# Ranking minibinder variants against ribosomal protein bS20

The target was the bacterial small ribosomal subunit protein bS20.

Target sequence: MANHKSALKRNRQSIVRRDRNRINRSKVKTVIKKIEAAMEVEDSVEKAQEALVAAIPVIERASVKGAFHKKTASRKVSRLTKKVNNFARSKESAA

Starting binder sequence: LNDSDLDDLEIIRNLAQLVAQAAAAGNEKLFEKALPYLQRAQTALIEKIRRREAENGGGAPEQNQ

Co-folded model of the target and the binder:
Amino acid sequence: MANHKSALKRNRQSIVRRDRNRINRSKVKTVIKKIEAAMEVEDSVEKAQEALVAAIPVIERASVKGAFHKKTASRKVSRLTKKVNNFARSKESAA
Amino acid sequence: LNDSDLDDLEIIRNLAQLVAQAAAAGNEKLFEKALPYLQRAQTALIEKIRRREAENGGGAPEQNQ
Repeated sequence: MANHKSALKRNRQSIVRRDRNRINRSKVKTVIKKIEAAMEVEDSVEKAQEALVAAIPVIERASVKGAFHKKTASRKVSRLTKKVNNFARSKESAA
Repeated sequence: LNDSDLDDLEIIRNLAQLVAQAAAAGNEKLFEKALPYLQRAQTALIEKIRRREAENGGGAPEQNQ
């Protein structure tokens, strides 16, 4: 066992990276909940659209920091945008 | 085109719809905030395709000259 110190150092760096990623994923989860609340609770197209535009940079920044792969972040943005667009369209028909 | 390009095209389509809805509603603030994301997505896809074609188009389809 030639490198116990190197193994311990790598394990500690891995723990720090996982904690950072968990924090950044939590930020993304929070902004997603704000979008969903704007549609489900506030029932407001304008608030949902504003929440979505505010959430996009949070999701992109989390991807840059390594919390998500870029492809995963792109899919999250696409799916959220589709939900908000469908919500907005449904409100136009009801109006 | 590959699956990643199709994902990018879907993103562009959804963002374009958001921008169009902002314009139709007269929501200038939403339009100004959303438009850069649409433009960034379009540029990124174009750059990815151009880079891939430069790598492949240099000789991959027809090497019998």

All structures and binding outcomes described here were predicted by computer, and none was measured in an experiment.

## Trial 1: Q17->R and R40->I

Q17->R replaced a glutamine in the binder's first helix that hydrogen-bonded to target N85, and R40->I replaced an arginine in its second helix that formed a salt bridge with target E60. Predicted affinity fell sharply from the start, and both edits were dropped.

The model could not place this variant reliably. Isoleucine cannot form a salt bridge, and arginine at 17 may have been repelled by target R89, but the two effects were not separated.

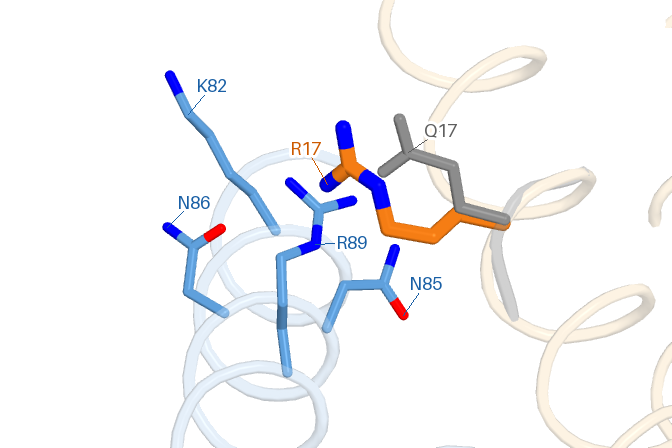
Q17->R overlaid on the earlier pose near target K82, N85, N86 and R89, with the old side chain gray, the new one orange and target residues blue. Here and below, any dashes link polar atoms that lie close in one sampled model; some don't hold up in repeat predictions, and the text doesn't count them.

## Trial 2: L18->S and R40->N

Binder L18, in the first helix, rested against target Q49 and L52, while binder R40 paired with target E60. With L18->S and R40->N, the design was much less likely to bind, by the model, so the starting sequence stayed.

No dependable pose emerged. Serine probably offered too little nonpolar surface to replace leucine, and asparagine lacks arginine's reach and charge. Either loss could have been responsible.

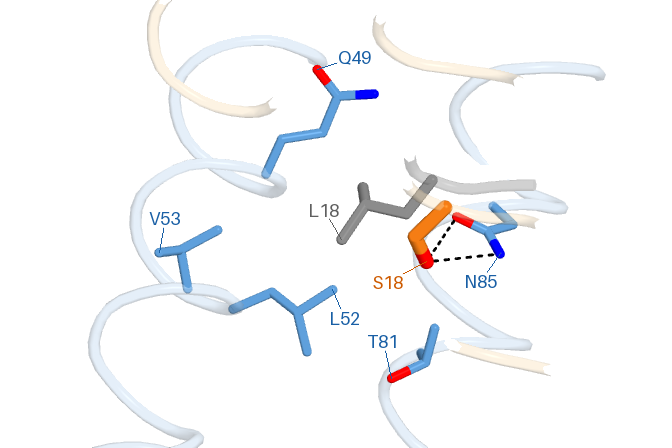
L18->S beside target Q49, L52, V53, T81 and N85.

## Trial 3: K33->G

K33->G removed a second-helix side chain that leaned on target V53. Predicted affinity was essentially unchanged, and lysine was retained.

Glycine only grazed V53, which suggested that the lysine's contact had contributed little. A residue can touch the target without doing much to hold it.

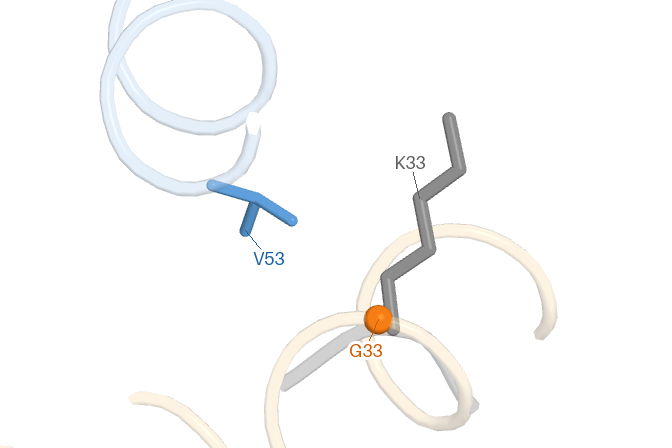
K33->G next to target V53.

## Trial 4: D7->L and E10->L

D7->L and E10->L replaced two acidic residues in the first helix. D7 had formed a salt bridge with target R75, and E10 had brushed target S78 and K82. Predicted affinity decreased steeply, and neither edit was kept.

The variant had no trustworthy placement. Removing two negative charges plausibly weakened attraction to this positively charged stretch of the target, though each edit's share was unknown.

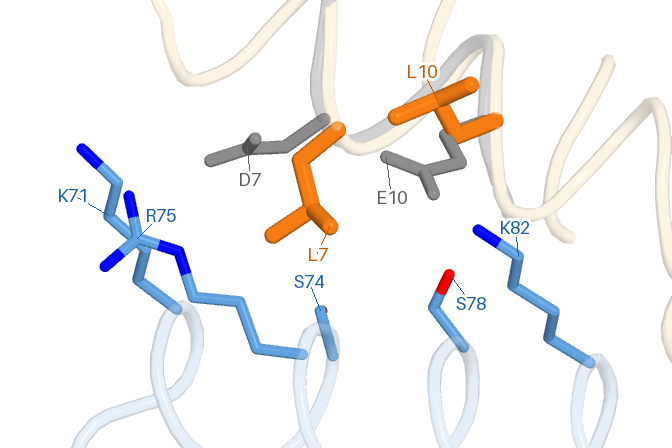
D7->L and E10->L overlaid on the earlier pose, with target K71, S74, R75, S78 and K82.

## Trial 5: Q17->E

Q17->E exchanged the glutamine that hydrogen-bonded to target N85 for an acid of similar size. Predicted affinity increased, making this the best design so far.

Binder E17 lay against N85 and formed a salt bridge with target R89. Glutamate likely helped by keeping glutamine's reach while adding a complementary charge.

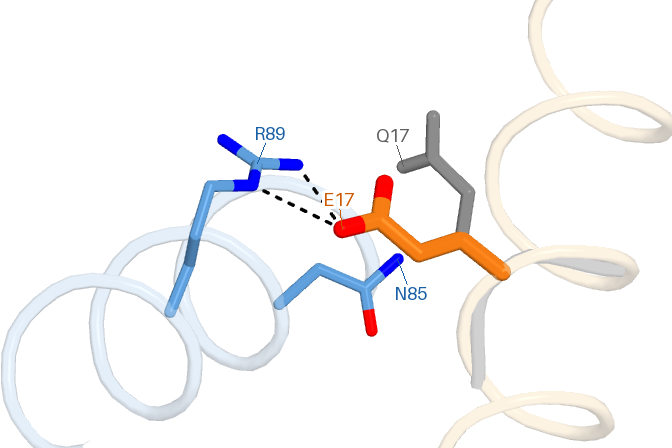
Q17->E with target N85 and R89.

## Trial 6: Q21->I and N27->H

On the E17 design, Q21->I replaced a first-helix residue that hydrogen-bonded to target Q49. N27->H changed a residue in the loop between the binder's helices that lightly touched target E46. The model rated the pair less likely to bind, and it was set aside.

Binder I21 sat against target N85, while binder H27 only skimmed target E46, Q49 and E50. These contacts may not have made up for the lost hydrogen bond in this combination.

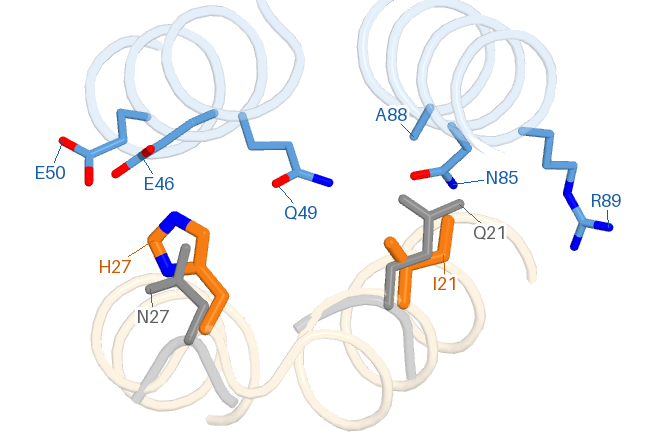
Q21->I and N27->H among target E46, Q49, E50, N85, A88 and R89.

## Trial 7: N27->H and Y37->L

N27->H, at the loop position that brushed target E46, came with Y37->L, which replaced a second-helix tyrosine lying against target I56. A large decrease in predicted affinity left the E17 design in place.

The model found no convincing arrangement of the complex, so there were no contacts to explain the loss or assign it to one edit.

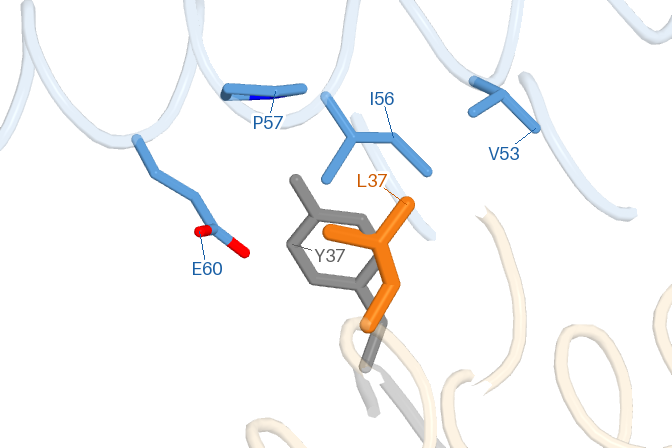
Y37->L near target V53, I56, P57 and E60.

## Trial 8: Q21->I and Y37->L

Q21->I and Y37->L together replaced the glutamine bonded to target Q49 and the tyrosine touching target I56. By the model, this variant was more likely to bind, and both edits joined E17 in the best design so far.

Binder I21 met target N85, and binder L37 reached both V53 and I56 on the target. Leucine may have suited this nonpolar patch, but neither edit could be credited alone. Each had lost ground when paired with H27, a reminder that a losing pair does not rule out its members.

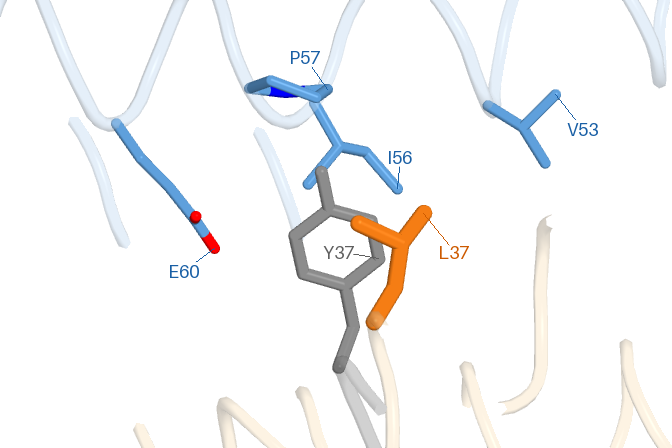
Y37->L with target V53, I56, P57 and E60.

## Trial 9: I21->D and N27->S

Binder I21 contacted target N85, and binder N27 now grazed target Q49. After I21->D and N27->S, predicted affinity dropped far below that of the best design so far, and the variant was discarded.

Its pose was uncertain. A short, charged aspartate may have been a poor substitute for isoleucine's packing surface, even with target R89 nearby, although the loop serine could also have contributed.

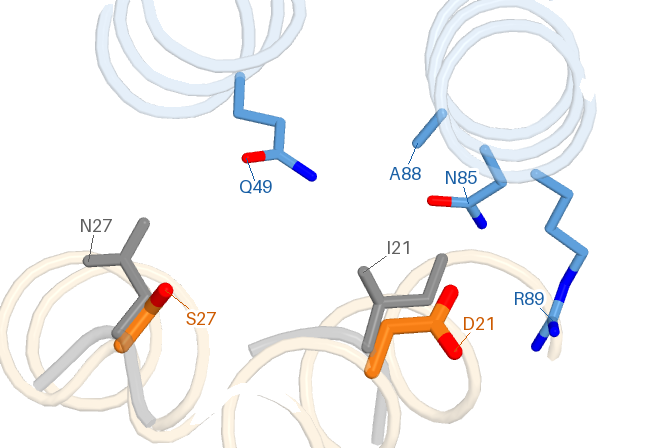
I21->D and N27->S overlaid on the earlier pose, near target Q49, N85, A88 and R89.

## Trial 10: E17->Y and L37->M

E17->Y replaced the glutamate that touched target N85 and paired with R89, while L37->M replaced the leucine against target V53 and I56. Binding became far less likely in the model, so E17 and L37 stayed.

No reliable contacts could be read. Tyrosine lacks the charge needed for the salt bridge, and flexible methionine might have fitted less snugly, but this trial could not distinguish those costs.

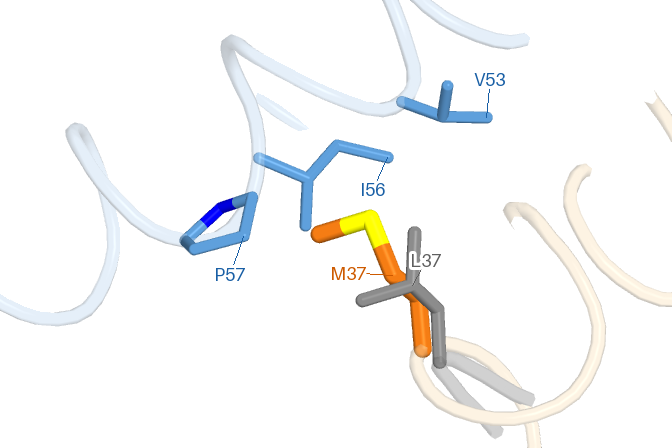
L37->M overlaid on the earlier pose, beside target V53, I56 and P57.

## Trial 11: N27->H

N27->H was made alone, replacing the loop asparagine that faintly contacted target Q49. Predicted affinity decreased, and the design from trial 8 remained the best so far.

The binder shifted, and H27 held no consistent contact with the target. With the neighboring residues as they were, the larger ring apparently found no settled place.

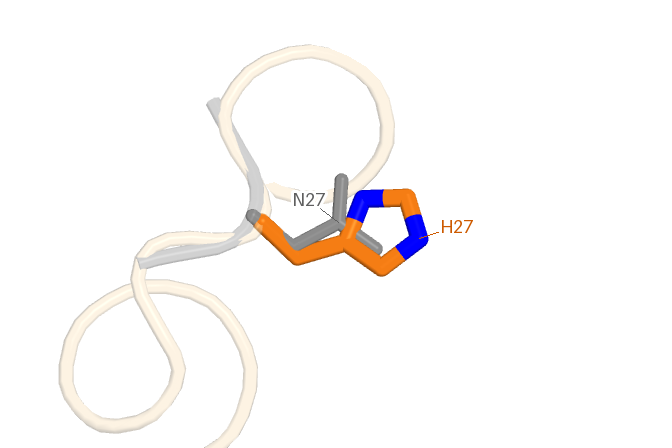
N27->H with the old binder overlaid on the new pose and no target residue close enough to draw.

## Trial 12: N14->S and I21->Y

Binder N14, in the first helix, hydrogen-bonded to the side chain and backbone of target S78, lay against T81 and K82, and made a backbone hydrogen bond to N85. N14->S was combined with I21->Y, which replaced the isoleucine on target N85. The variant was less likely to bind, by the model, and was not carried forward.

S14 kept the T81 contact and the backbone bond but lost its links to S78 and K82. Binder Y21 touched target Q49 instead of N85, and binder L18 also gained contact with Q49. Serine was probably too short to reproduce asparagine's bonds, though the tyrosine's effect was not isolated.

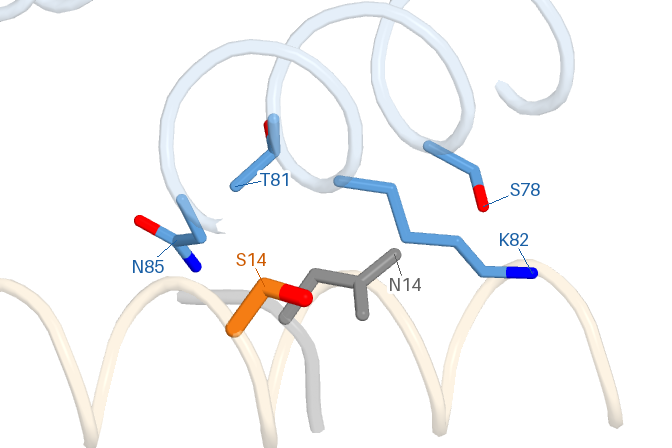
N14->S with target S78, T81, K82 and N85.

## Trial 13: N27->H and L30->V

N27->H and L30->V changed two residues near target Q49: the loop asparagine that brushed it and a second-helix leucine that pressed against it. Predicted affinity rose, and the pair was carried forward in the new best design so far.

H27 now nestled against target V45 and E46 and hydrogen-bonded to Q49, while V30 contacted target Q49 and E50. Elsewhere, binder L18 picked up target Q49, and binder I21 reached target A88. Only V30 distinguished this variant from trial 11, so the smaller side chain plausibly let histidine settle against the target. Whether valine would have helped without histidine was untested.

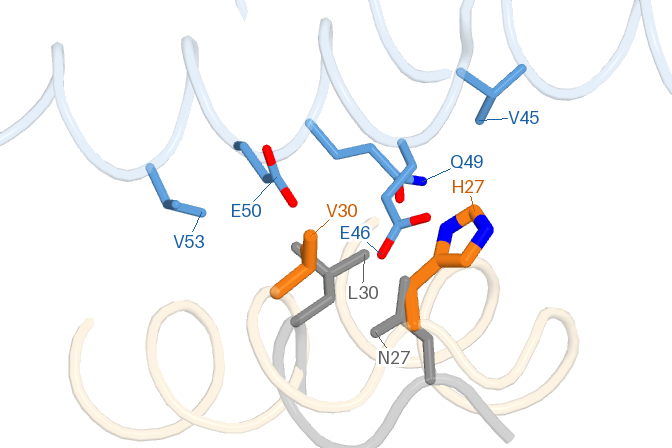
L30->V and N27->H with target V45, E46, Q49, E50 and V53.

## Trial 14: H27->N and V30->S

H27->N removed the ring that engaged target V45, E46 and Q49, and V30->S replaced the valine against target Q49 and E50. Computed affinity decreased markedly, so H27 and V30 were retained.

N27 still hydrogen-bonded to Q49, and S30 touched Q49 and bonded to the backbone of E50. The packing against V45 and E46 was gone, however. Hydrogen bonds near the surface compete with water, and these probably could not replace the close fit of the larger side chains.

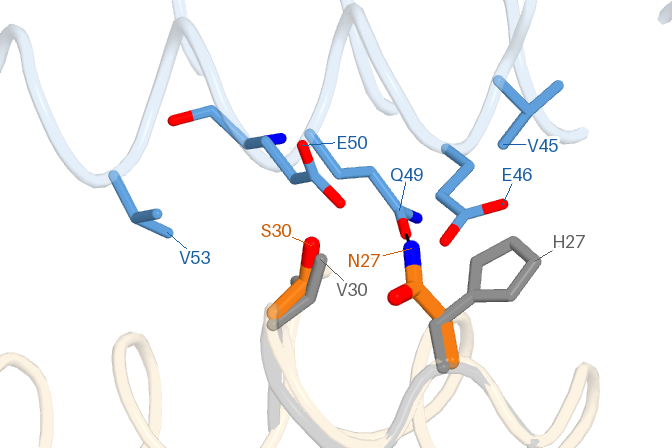
V30->S and H27->N near target V45, E46, Q49, E50 and V53.

## Trial 15: E17->Y

E17->Y, this time alone, replaced the glutamate that rested on target N85 and bridged to R89. The model judged binding much less likely, and glutamate stayed.

The binder adopted a different pose, with Y17 against target V64 and K70. Since neutral glutamine had also ranked below glutamate, the salt bridge likely mattered, and tyrosine's bulk may have added to the cost.

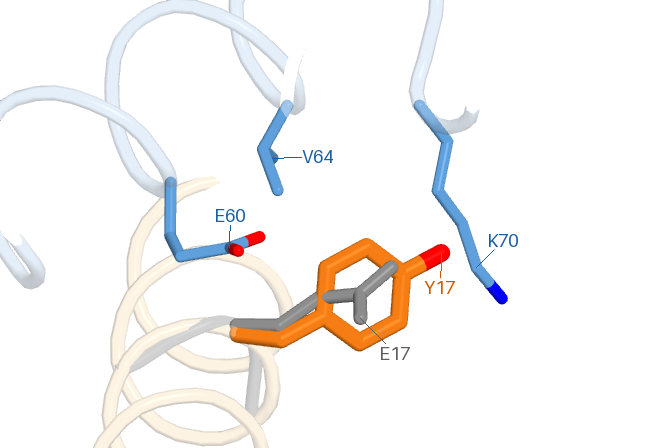
E17->Y with the old binder overlaid on the new pose, near target E60, V64 and K70.

## Trial 16: N14->E

N14->E replaced the asparagine that hydrogen-bonded to target S78, touched T81 and made a backbone bond to N85. Predicted affinity fell heavily, and the edit was rejected.

The pose changed, leaving E14 without a stable partner on the target. Glutamate is longer than asparagine and its charged side chain cannot donate a hydrogen bond, so it probably could not satisfy the backbone of S78.

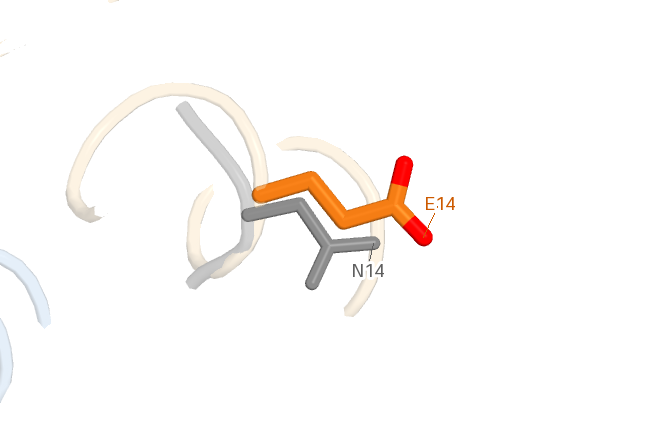
N14->E with the old binder overlaid on the new pose and no target residue within drawing range.

## The best design overall

The design from trial 13 ranked highest, with far greater predicted affinity than the start and a confidently modelled interface. It carried Q17->E, Q21->I, N27->H, L30->V and Y37->L.

Final binder sequence: LNDSDLDDLEIIRNLAELVAIAAAAGHEKVFEKALPLLQRAQTALIEKIRRREAENGGGAPEQNQ

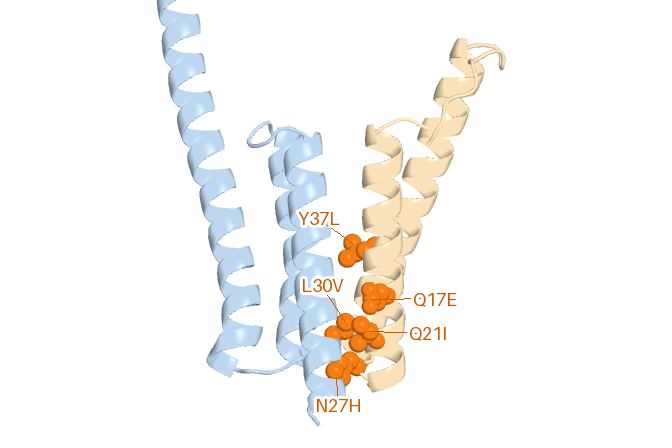
The whole final complex, with the target pale blue, the binder pale orange and side chains that differ from the start as orange spheres.

## What this target wants from a binder

Along the binder's first helix, the predictions favored asparagine at 14 to hydrogen-bond with target S78 and glutamate at 17 to pair with target R89. Nonpolar binder residues surrounded them: I11 on target S74 and S78, L18 on Q49 and L52, and I21 on N85 and A88. Of these, I11 was never varied.

In the loop and second helix, the model preferred histidine at 27 when accompanied by valine at 30, together covering target V45, E46, Q49 and E50. Leucine at 37, introduced with I21, covered target V53 and I56. Arginine at 40 kept its salt bridge with target E60, whereas the side chain at 33 appeared dispensable.

The predictions argued against glutamate at 14, tyrosine at 17 and histidine at 27 alongside L30. Less certainly, because the edits came in pairs, they disfavored small polar residues at 18, 21 and 30, and the removal of charges at 7, 10 and 40. Overall, they favored matched charges and closely fitting side chains, each judged together with its neighbors.